# Side-chain requirements of a minibinder against a bacterial rhodanese domain

## The starting complex

The starting design was a 75-residue minibinder, built mainly of β-strands with a C-terminal helix, set against a bacterial rhodanese domain-containing protein. All structures and binding effects described here were predicted by computation, and none was measured in a laboratory.

Target sequence: MKLGYTDVYCFRGGIPEWRSFSYPMVVNEASMKMRIKKLKPKKLAKLMKKTDIFVVDVRPKDFKRDSSFIIGSIHCPLLDLTERYHEFPKDKQIVLTDWAMRQSPLAAKYLINEGYPVIGVLKGGIERWKHDNLPVENR

Starting binder sequence: MSLEIELDGVKYRLSDMPITKEEGSGDRKAFYLGDLILVYNNGTVTIFHRDKIYTMPKKYAKEFLEKLEKLAKAQ

Backbone model:
Amino acid sequence: MKLGYTDVYCFRGGIPEWRSFSYPMVVNEASMKMRIKKLKPKKLAKLMKKTDIFVVDVRPKDFKRDSSFIIGSIHCPLLDLTERYHEFPKDKQIVLTDWAMRQSPLAAKYLINEGYPVIGVLKGGIERWKHDNLPVENR
Amino acid sequence: MSLEIELDGVKYRLSDMPITKEEGSGDRKAFYLGDLILVYNNGTVTIFHRDKIYTMPKKYAKEFLEKLEKLAKAQ
């Protein structure tokens, strides 16, 4: 807690806005220690042939750069993830993806912290998956 | 008005940062400010920044969202 104490803070009569108050944020310590496995596209593709993998794409709803998705994947933008994660299966291995692996590791950390069996993220995202000529569907 | 958060001892003045995208409405909103993604969901503010996840103490969340929404409208 950057403010030091909650009850005494109230007694200081602090009106945060007029005193250039900075809203404190608490880091999720477990997320700092997590190491997220990065699965190469061809390895993920092989695994999906053998096992029912729950693939989640966290790109924004209006992602304009590319409208293609890994076949069978669920599109759940990061906004929706914090609400919809409880709908995901707890008995299937989960892999997250996005365009270029910028946000999928964070989404993975979030789900792991909520007790979900995340096995990794797609290395290089959909961009690399397509570069490796692996199948997609347009949506 | 100024709107500021503190991440790991570093202050970020959100009022000086452009909001490049907004999603959602009501109790489920996301604000994109550079490499910061701020998600408000039913009274909880979560910030995704680089490789870390942060949560705002609940007592500040509603007031903070109201200020952030005003900031967004002014841009």
């Amino acid at each position: 807690m950057k403010l030091g104490y909650t009850d005494v803070y109230c007694f200081r009569g602090g009106i945060p806005e007029w005193r250039s108050f900075s809203y404190p944020m608490v880091v999720n310590e477990a997320s700092m220690k997590m190491r997220i496995k990065k699965l190469k596209p061809k390895k993920l593709a092989k695994l999906m042939k053998k096992t029912d993998i729950f693939v989640v794409d966290v790109r924004p709803k209006d992602f304009k750069r590319d409208s293609s998705f890994i076949i069978g994947s669920i599109h759940c933008p990061l906004l929706d993830l914090t609400e919809r994660y409880h709908e995901f299966p707890k008995d299937k291995q989960i892999v997250l993806t996005d365009w270029a692996m910028r946000q999928s590791p964070l989404a993975a950390k979030y789900l792991i912290n909520e007790g979900y069996p995340v096995i990794g993220v797609l290395k290089g995202g959909i961009e690399r998956w397509k570069h490796d000529n692996l199948p997609v569907e347009n949506r | 008005m100024s709107l500021e958060i503190e991440l790991d001892g570093v202050k970020y003045r959100l009022s000086d940062m452009p909001i490049t995208k907004e999603e959602g409405s009501g109790d489920r909103k996301a604000f994109y400010l550079g490499d910061l993604i701020l998600v408000y969901n039913n009274g909880t503010v979560t910030i995704f920044h680089r490789d870390k996840i942060y949560t705002m103490p609940k007592k500040y969340a509603k007031e903070f969202l109201e200020k952030l929404e005003k900031l967004a409208k002014a841009q």

The binder lay across two regions of the target. The first was an extended loop running from Ser20 to Asn28. Binder strands 1 and 7 formed backbone hydrogen bonds with this loop, while side chains from the binder's helix gathered around its Tyr23. The second was a helical surface bearing Leu78, Leu79, Thr82, Glu83, Leu106 and Tyr110, which faced binder strands 4 to 6. Mutations were introduced one at a time, each into the best design so far.

## Contacts around target Tyr23 and Met25

The first variant, Glu63→Asp, was predicted to bind the target about as well as the starting design, which was retained. Glu63, in the binder's helix, hydrogen-bonded to target Tyr23, and aspartate did the same. The carboxylate evidently still reached its partner on a side chain one carbon shorter.

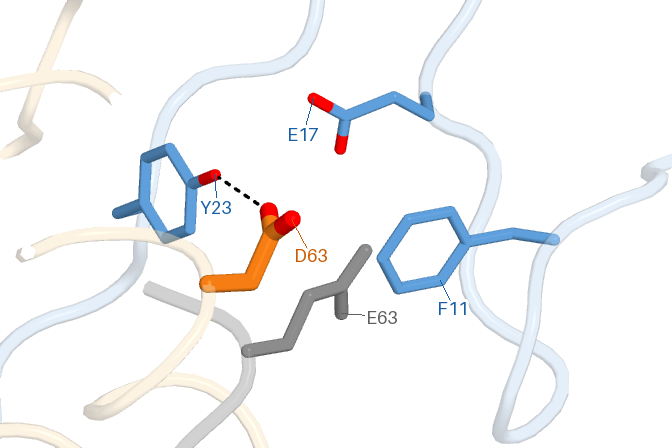
Binder Glu63→Asp with target Phe11, Glu17 and Tyr23, showing the old side chain in gray, the new one in orange and target residues in blue. Each close-up shows one of several predicted models, with close polar atoms joined by dashes; the text counts only contacts that most of the models share.

The Ile5→Val variant was, in the predictions, about as good a binder as the starting design and did not replace it. Both side chains, on strand 1, only grazed target Ser22, Tyr23 and Met25. Valine keeps the β-branching that suits a strand, and the missing methyl group appeared to have contributed little.

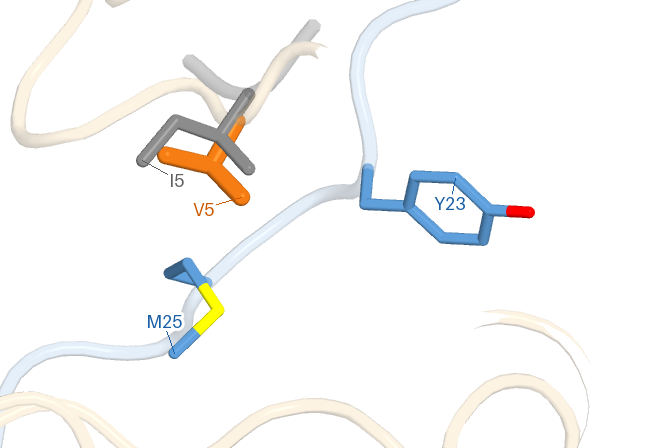
Binder Ile5→Val with target Tyr23 and Met25.

## Binder strands 6 and 7

Against the target, the Phe48→Arg variant was computed to perform far worse than the starting design and was discarded. Phe48, on strand 6, rested against target Leu78, Leu106 and Tyr110. The arginine variant could not be placed with confidence, so its contacts were unknown. A plausible cause was the cost of burying a charged group in a hydrophobic patch that the phenyl ring had fitted.

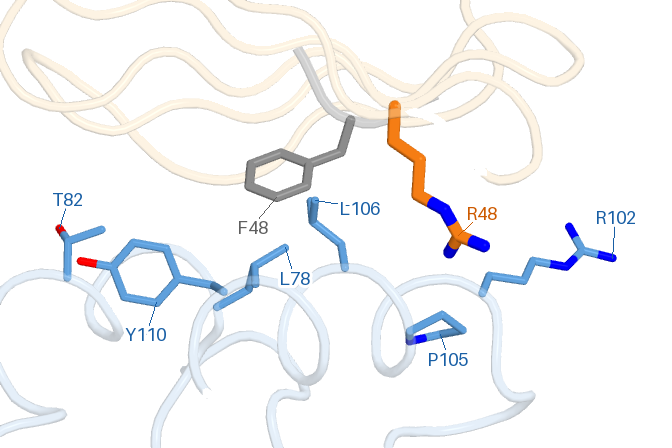
Binder Phe48→Arg with target Leu78, Thr82, Arg102, Pro105, Leu106 and Tyr110.

With Met56→Arg, the complex was expected to form less readily, and the mutation was rejected. Met56, on strand 7, lay against target Tyr23 and Met25. Again the variant gave no reliable arrangement to inspect. Methionine is flexible and nonpolar, and a longer side chain with a polar end may have been hard to accommodate between these neighbours.

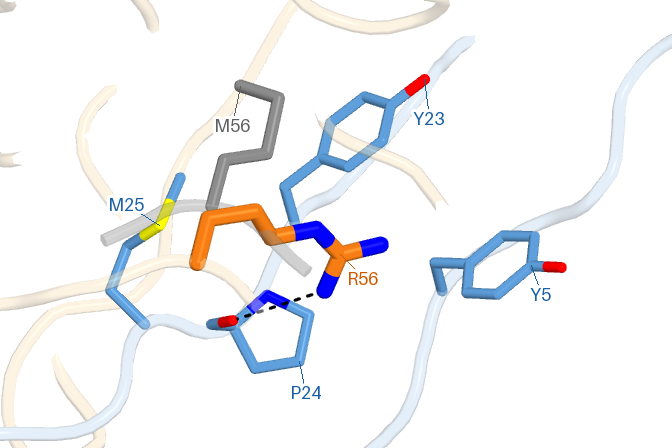
Binder Met56→Arg with target Tyr5, Tyr23, Pro24 and Met25.

For Lys52→Ile, predicted binding was about the same, and the starting design stood. Lys52, on strand 7, touched target Val27 and Met32, whereas isoleucine reached only Met32. Binder Asp51 and Ile53 gained packing against target Lys109 and Asn28, respectively. However, binder Phe48 lost contact with target Leu78 and Tyr110, and binder Glu6 lost its backbone bond to target Met25. These shifts may have offset one another, and the lysine's charge seemed dispensable.

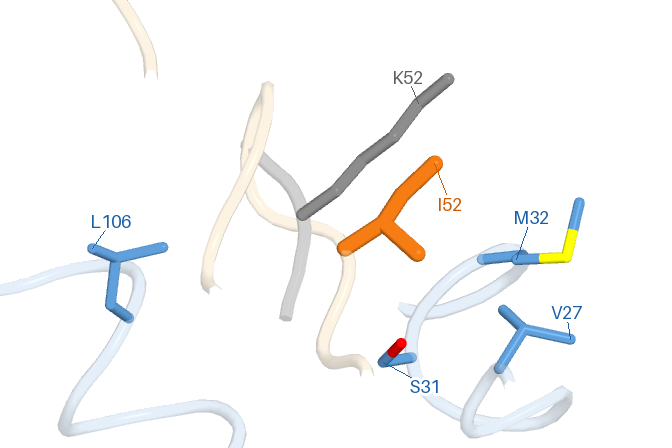
Binder Lys52→Ile with target Val27, Ser31, Met32 and Leu106.

The Asp51→Asn variant was modelled as an equally good binder and was not carried forward. Asp51, in the loop between strands 6 and 7, made a backbone hydrogen bond to target Lys109, while asparagine only brushed Lys109 and Leu106. Neither that bond nor the negative charge appeared to matter much.

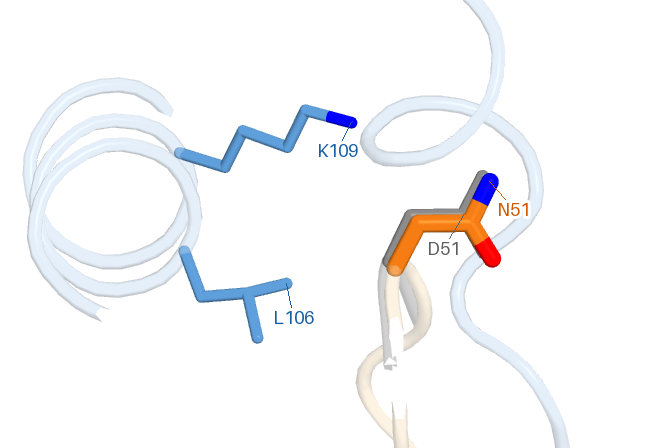
Binder Asp51→Asn with target Leu106 and Lys109.

The Ile53→Gln variant performed worse than the starting design in the predictions and was dropped. Ile53 paired its backbone with target Asn28 and set its side chain against target Ser31, Lys109 and Tyr110. No dependable model of the variant complex emerged. Glutamine is more polar and lacks β-branching, so it may have weakened both the packing and the strand conformation that presented the backbone.

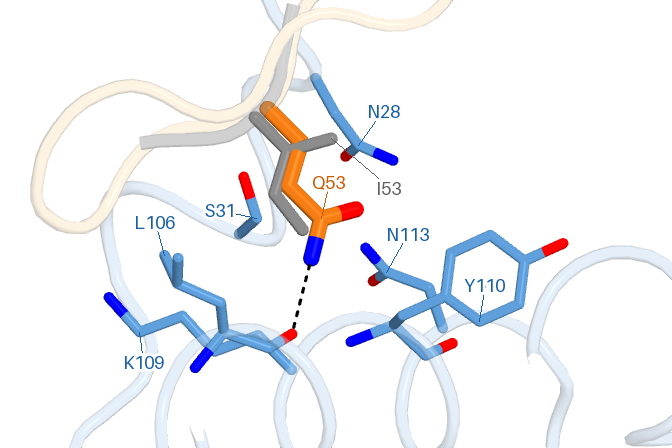
Binder Ile53→Gln with target Asn28, Ser31, Leu106, Lys109, Tyr110 and Asn113.

## The surface at target Leu79

When the binder carried Ala30→Gly, the complex was predicted to form far more readily, and this variant became the best design so far. Ala30, on strand 4, packed against target Leu79, which glycine scarcely touched. Instead, binder Glu22 and Tyr32 came into contact with that leucine. Removing the methyl group probably let Leu79 settle more closely among the surrounding side chains. The predicted gain came even though binder Asn41 lost a hydrogen bond to target Thr82 and binder Glu22 approached the like charge of target Asp62.

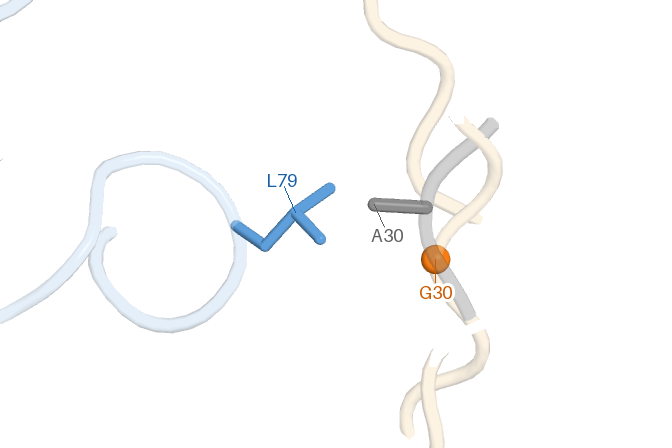
Binder Ala30→Gly with target Leu79.

## The binder's N-terminus and helix

In the case of Leu3→Glu, computed binding was weaker than for the best design so far, and leucine was kept. Both residues packed against target Tyr23, but the neighbouring backbone paired differently. Binder Ser2 and Glu4 gained backbone bonds to target Phe21, and binder Ile5 packed against Tyr23, while binder Glu6 lost its backbone bonds to Tyr23 and Met25. Binder Ile53 also lost contact with target Ser31. A nonpolar residue at position 3 may therefore have helped to hold strand 1 in register.

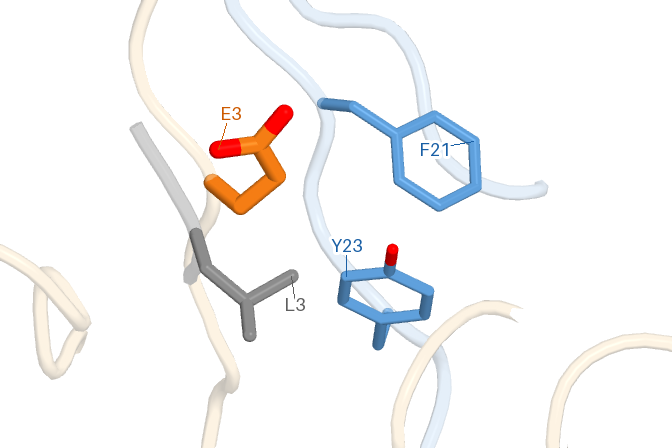
Binder Leu3→Glu with target Phe21 and Tyr23.

The Glu63→Gln variant was expected to be as good a binder as the best design so far, which remained unchanged. Glu63 both hydrogen-bonded to and packed against target Tyr23, whereas glutamine made only marginal contact. Together with the aspartate variant, this suggested that position 63 contributed little, whatever its length or charge.

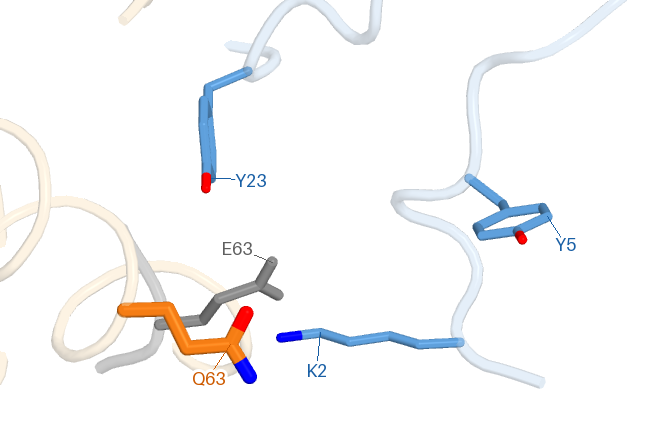
Binder Glu63→Gln with target Lys2, Tyr5 and Tyr23.

Against the target, the Glu4→Ile variant was predicted to perform on par with the best design so far and was not adopted. Isoleucine kept the packing against target Ser22 and the backbone bond to Tyr23, but lost glutamate's hydrogen bond to Ser22. Binder Glu6 took up a bond to that serine, possibly compensating, while binder Glu63 no longer packed against target Tyr23.

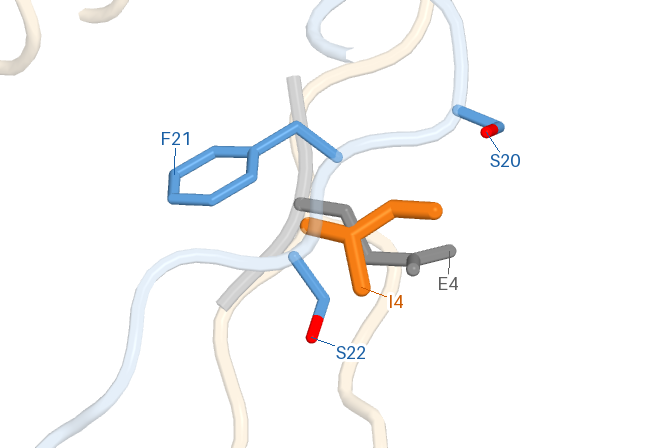
Binder Glu4→Ile with target Ser20, Phe21 and Ser22.

With Phe64→Ile, the modelled complex formed less readily, and the mutation was set aside. Phe64, in the helix, packed against target Tyr23, as did isoleucine. Elsewhere, binder Tyr32 lost contact with target Leu79 and binder Pro57 with target Val26, although binder Ile53 gained a backbone hydrogen bond to target Ser31. Replacing a flat ring with a smaller, branched side chain may have altered how the helix sat, with effects across the interface.

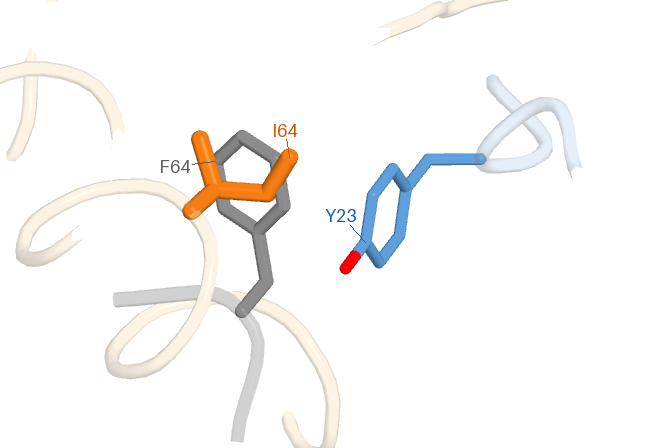
Binder Phe64→Ile with target Tyr23.

For Glu6→Val, binding was computed to be about the same, and glutamate stayed. Both residues made backbone hydrogen bonds with target Tyr23 and Met25, and in the variant binder Ile53 added one to target Ser31. Position 6 engaged the target through its main chain, which probably explained why so different a side chain was tolerated.

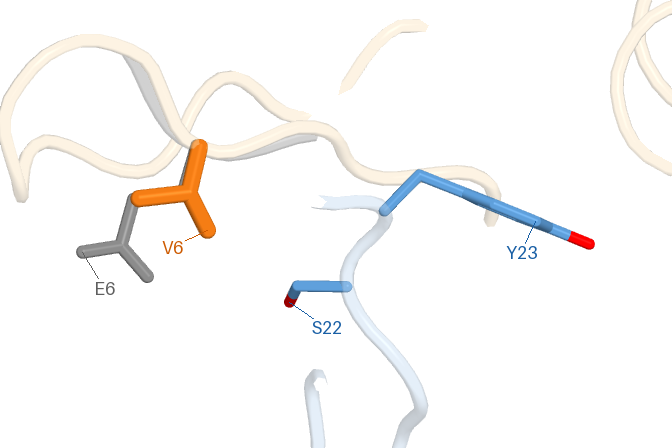
Binder Glu6→Val with target Ser22 and Tyr23.

## Side chains facing target Thr82, Leu106 and Tyr23

The Asn41→Gln variant was predicted to be about as good a binder as the best design so far and was not retained. In that design Asn41, on strand 5, hydrogen-bonded to the backbone of target Thr82. The longer glutamine bonded to both Thr82 and Glu83. The added bond brought no evident benefit, perhaps because polar groups must give up bonds to water in order to pair.

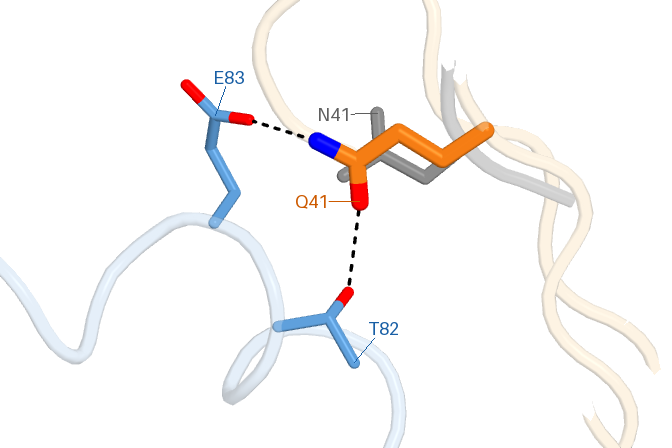
Binder Asn41→Gln with target Thr82 and Glu83.

The Phe64→Tyr variant was computed to perform far worse than the best design so far and was rejected. Tyrosine still packed against target Tyr23, but binder Glu4 and Glu6 lost their backbone bonds to that residue, and Glu4 its bond to target Ser22. Binder Met1 and Ser2 instead engaged target Arg19, Ser20 and Phe21. The added hydroxyl may have displaced strand 1. Since isoleucine had also been unfavourable, the site appeared to suit the particular shape of phenylalanine.

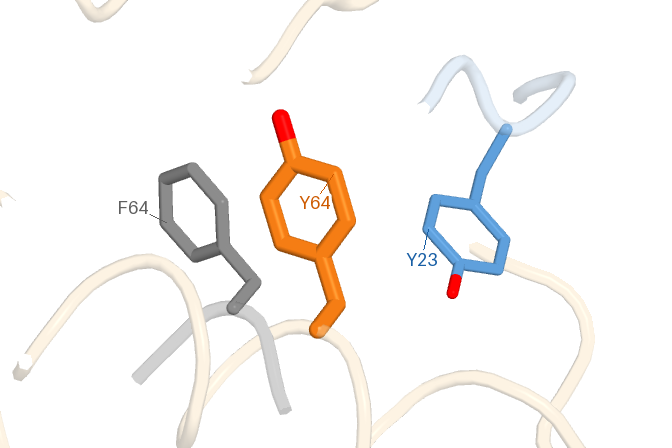
Binder Phe64→Tyr with target Tyr23.

When the binder underwent Asn41→His, the complex was expected to form more readily, and this variant, which retained Gly30, became the best design so far. Histidine preserved the hydrogen bond to the backbone of target Thr82 and also packed against Glu83. Glutamine had reached Glu83 through a hydrogen bond without a predicted gain, so the advantage probably lay in a rigid ring that offered both a polar group and a packing surface.

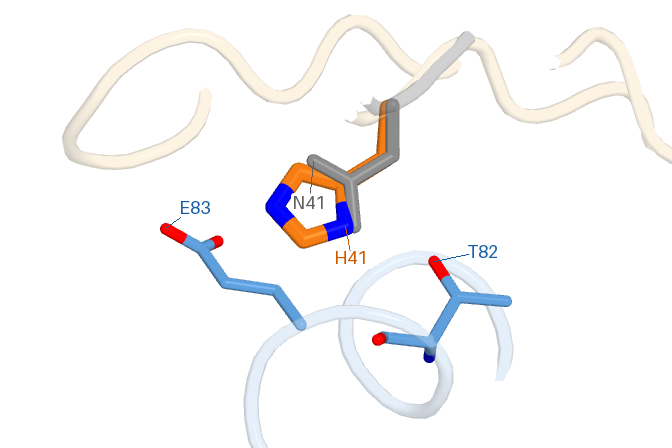
Binder Asn41→His with target Thr82 and Glu83.

For Phe48→Trp, predicted binding was far weaker, and phenylalanine was kept. Tryptophan retained the contacts with target Leu78, Leu106 and Tyr110 and extended to Leu81 and Thr82. Binder Glu22 and Ser25 also gained contacts with target Lys61 and Asp80, respectively. However, the salt bridge from binder Arg28 to target Asp80 was lost, as were the packing of binder Ile37 against target Leu79 and the backbone bond from binder Glu6 to target Met25. The larger ring probably shifted the binder out of position. With the arginine result, this pointed to a site selective for size as well as hydrophobicity.

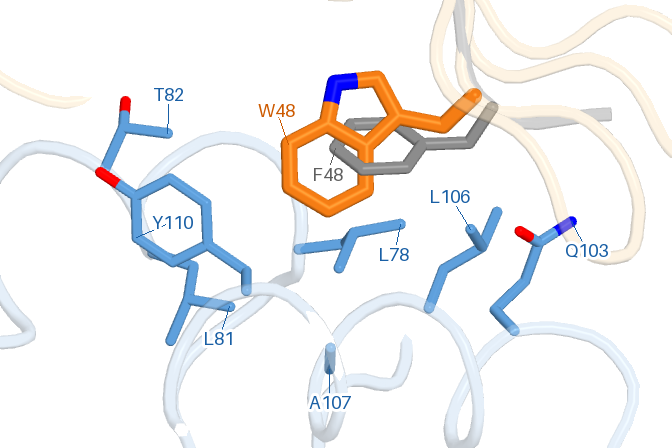
Binder Phe48→Trp with target Leu78, Leu81, Thr82, Gln103, Leu106, Ala107 and Tyr110.

The Met56→Tyr variant was modelled as a worse binder than the best design so far and was discarded. Tyrosine kept methionine's contacts with target Tyr23 and Met25, added Pro24, and hydrogen-bonded to the backbone of target Gly4. Binder Met1 and Ser2 also engaged target Arg19 to Phe21. Yet binder Pro57 lost contact with target Pro24, and binder Tyr60 with target Phe21 and Tyr23. The ring seemed to gain contacts at its neighbours' expense, consistent with a site too confined for either tyrosine or arginine.

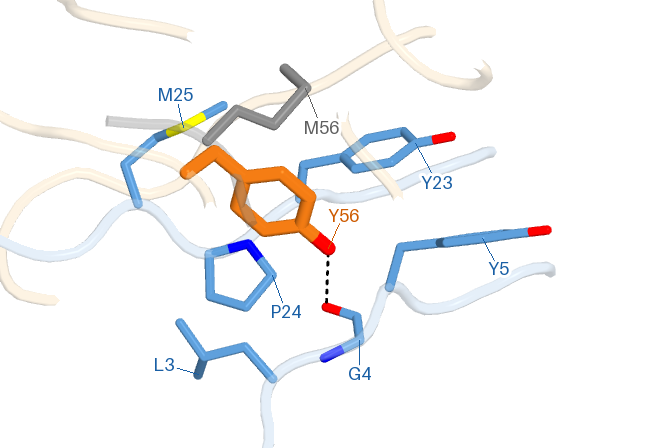
Binder Met56→Tyr with target Leu3, Gly4, Tyr5, Tyr23, Pro24 and Met25.

## What the target asks of a binder

The best design overall combined Ala30→Gly with Asn41→His. It was predicted to bind far better than the starting design, and its interface was modelled with confidence.

Final binder sequence: MSLEIELDGVKYRLSDMPITKEEGSGDRKGFYLGDLILVYHNGTVTIFHRDKIYTMPKKYAKEFLEKLEKLAKAQ

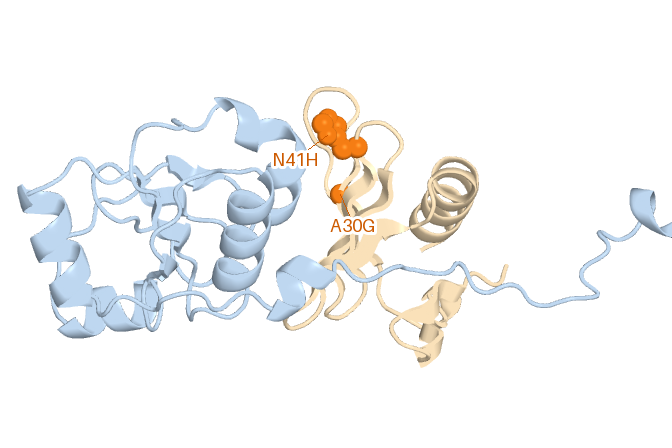
The whole final complex, with the target in pale blue, the binder in pale orange and the side chains that differ from the start as orange spheres.

Along the target's extended loop, the predictions favoured intact backbone pairing, from binder positions 4 and 6 to Tyr23 and Met25, and from positions 53 and 55 to Asn28 and Val26. They also favoured nonpolar side chains of the right shape: Leu3, Met56 and Phe64 around target Tyr23, and Ile53 against target Tyr110. On the helical surface they favoured Phe48 in the patch formed by target Leu78, Leu106 and Tyr110, glycine at position 30 to leave room for target Leu79, and histidine at position 41 against target Thr82 and Glu83. Binder positions 4, 5, 6, 51, 52 and 63 tolerated the substitutions tested.

The predictions disfavoured charged or polar replacements at the nonpolar packing positions, larger rings at positions 48, 56 and 64, and isoleucine in place of Phe64. Additional contacts at a mutated residue were no guarantee of better predicted binding, particularly when they came at the cost of strand pairing or neighbouring packing.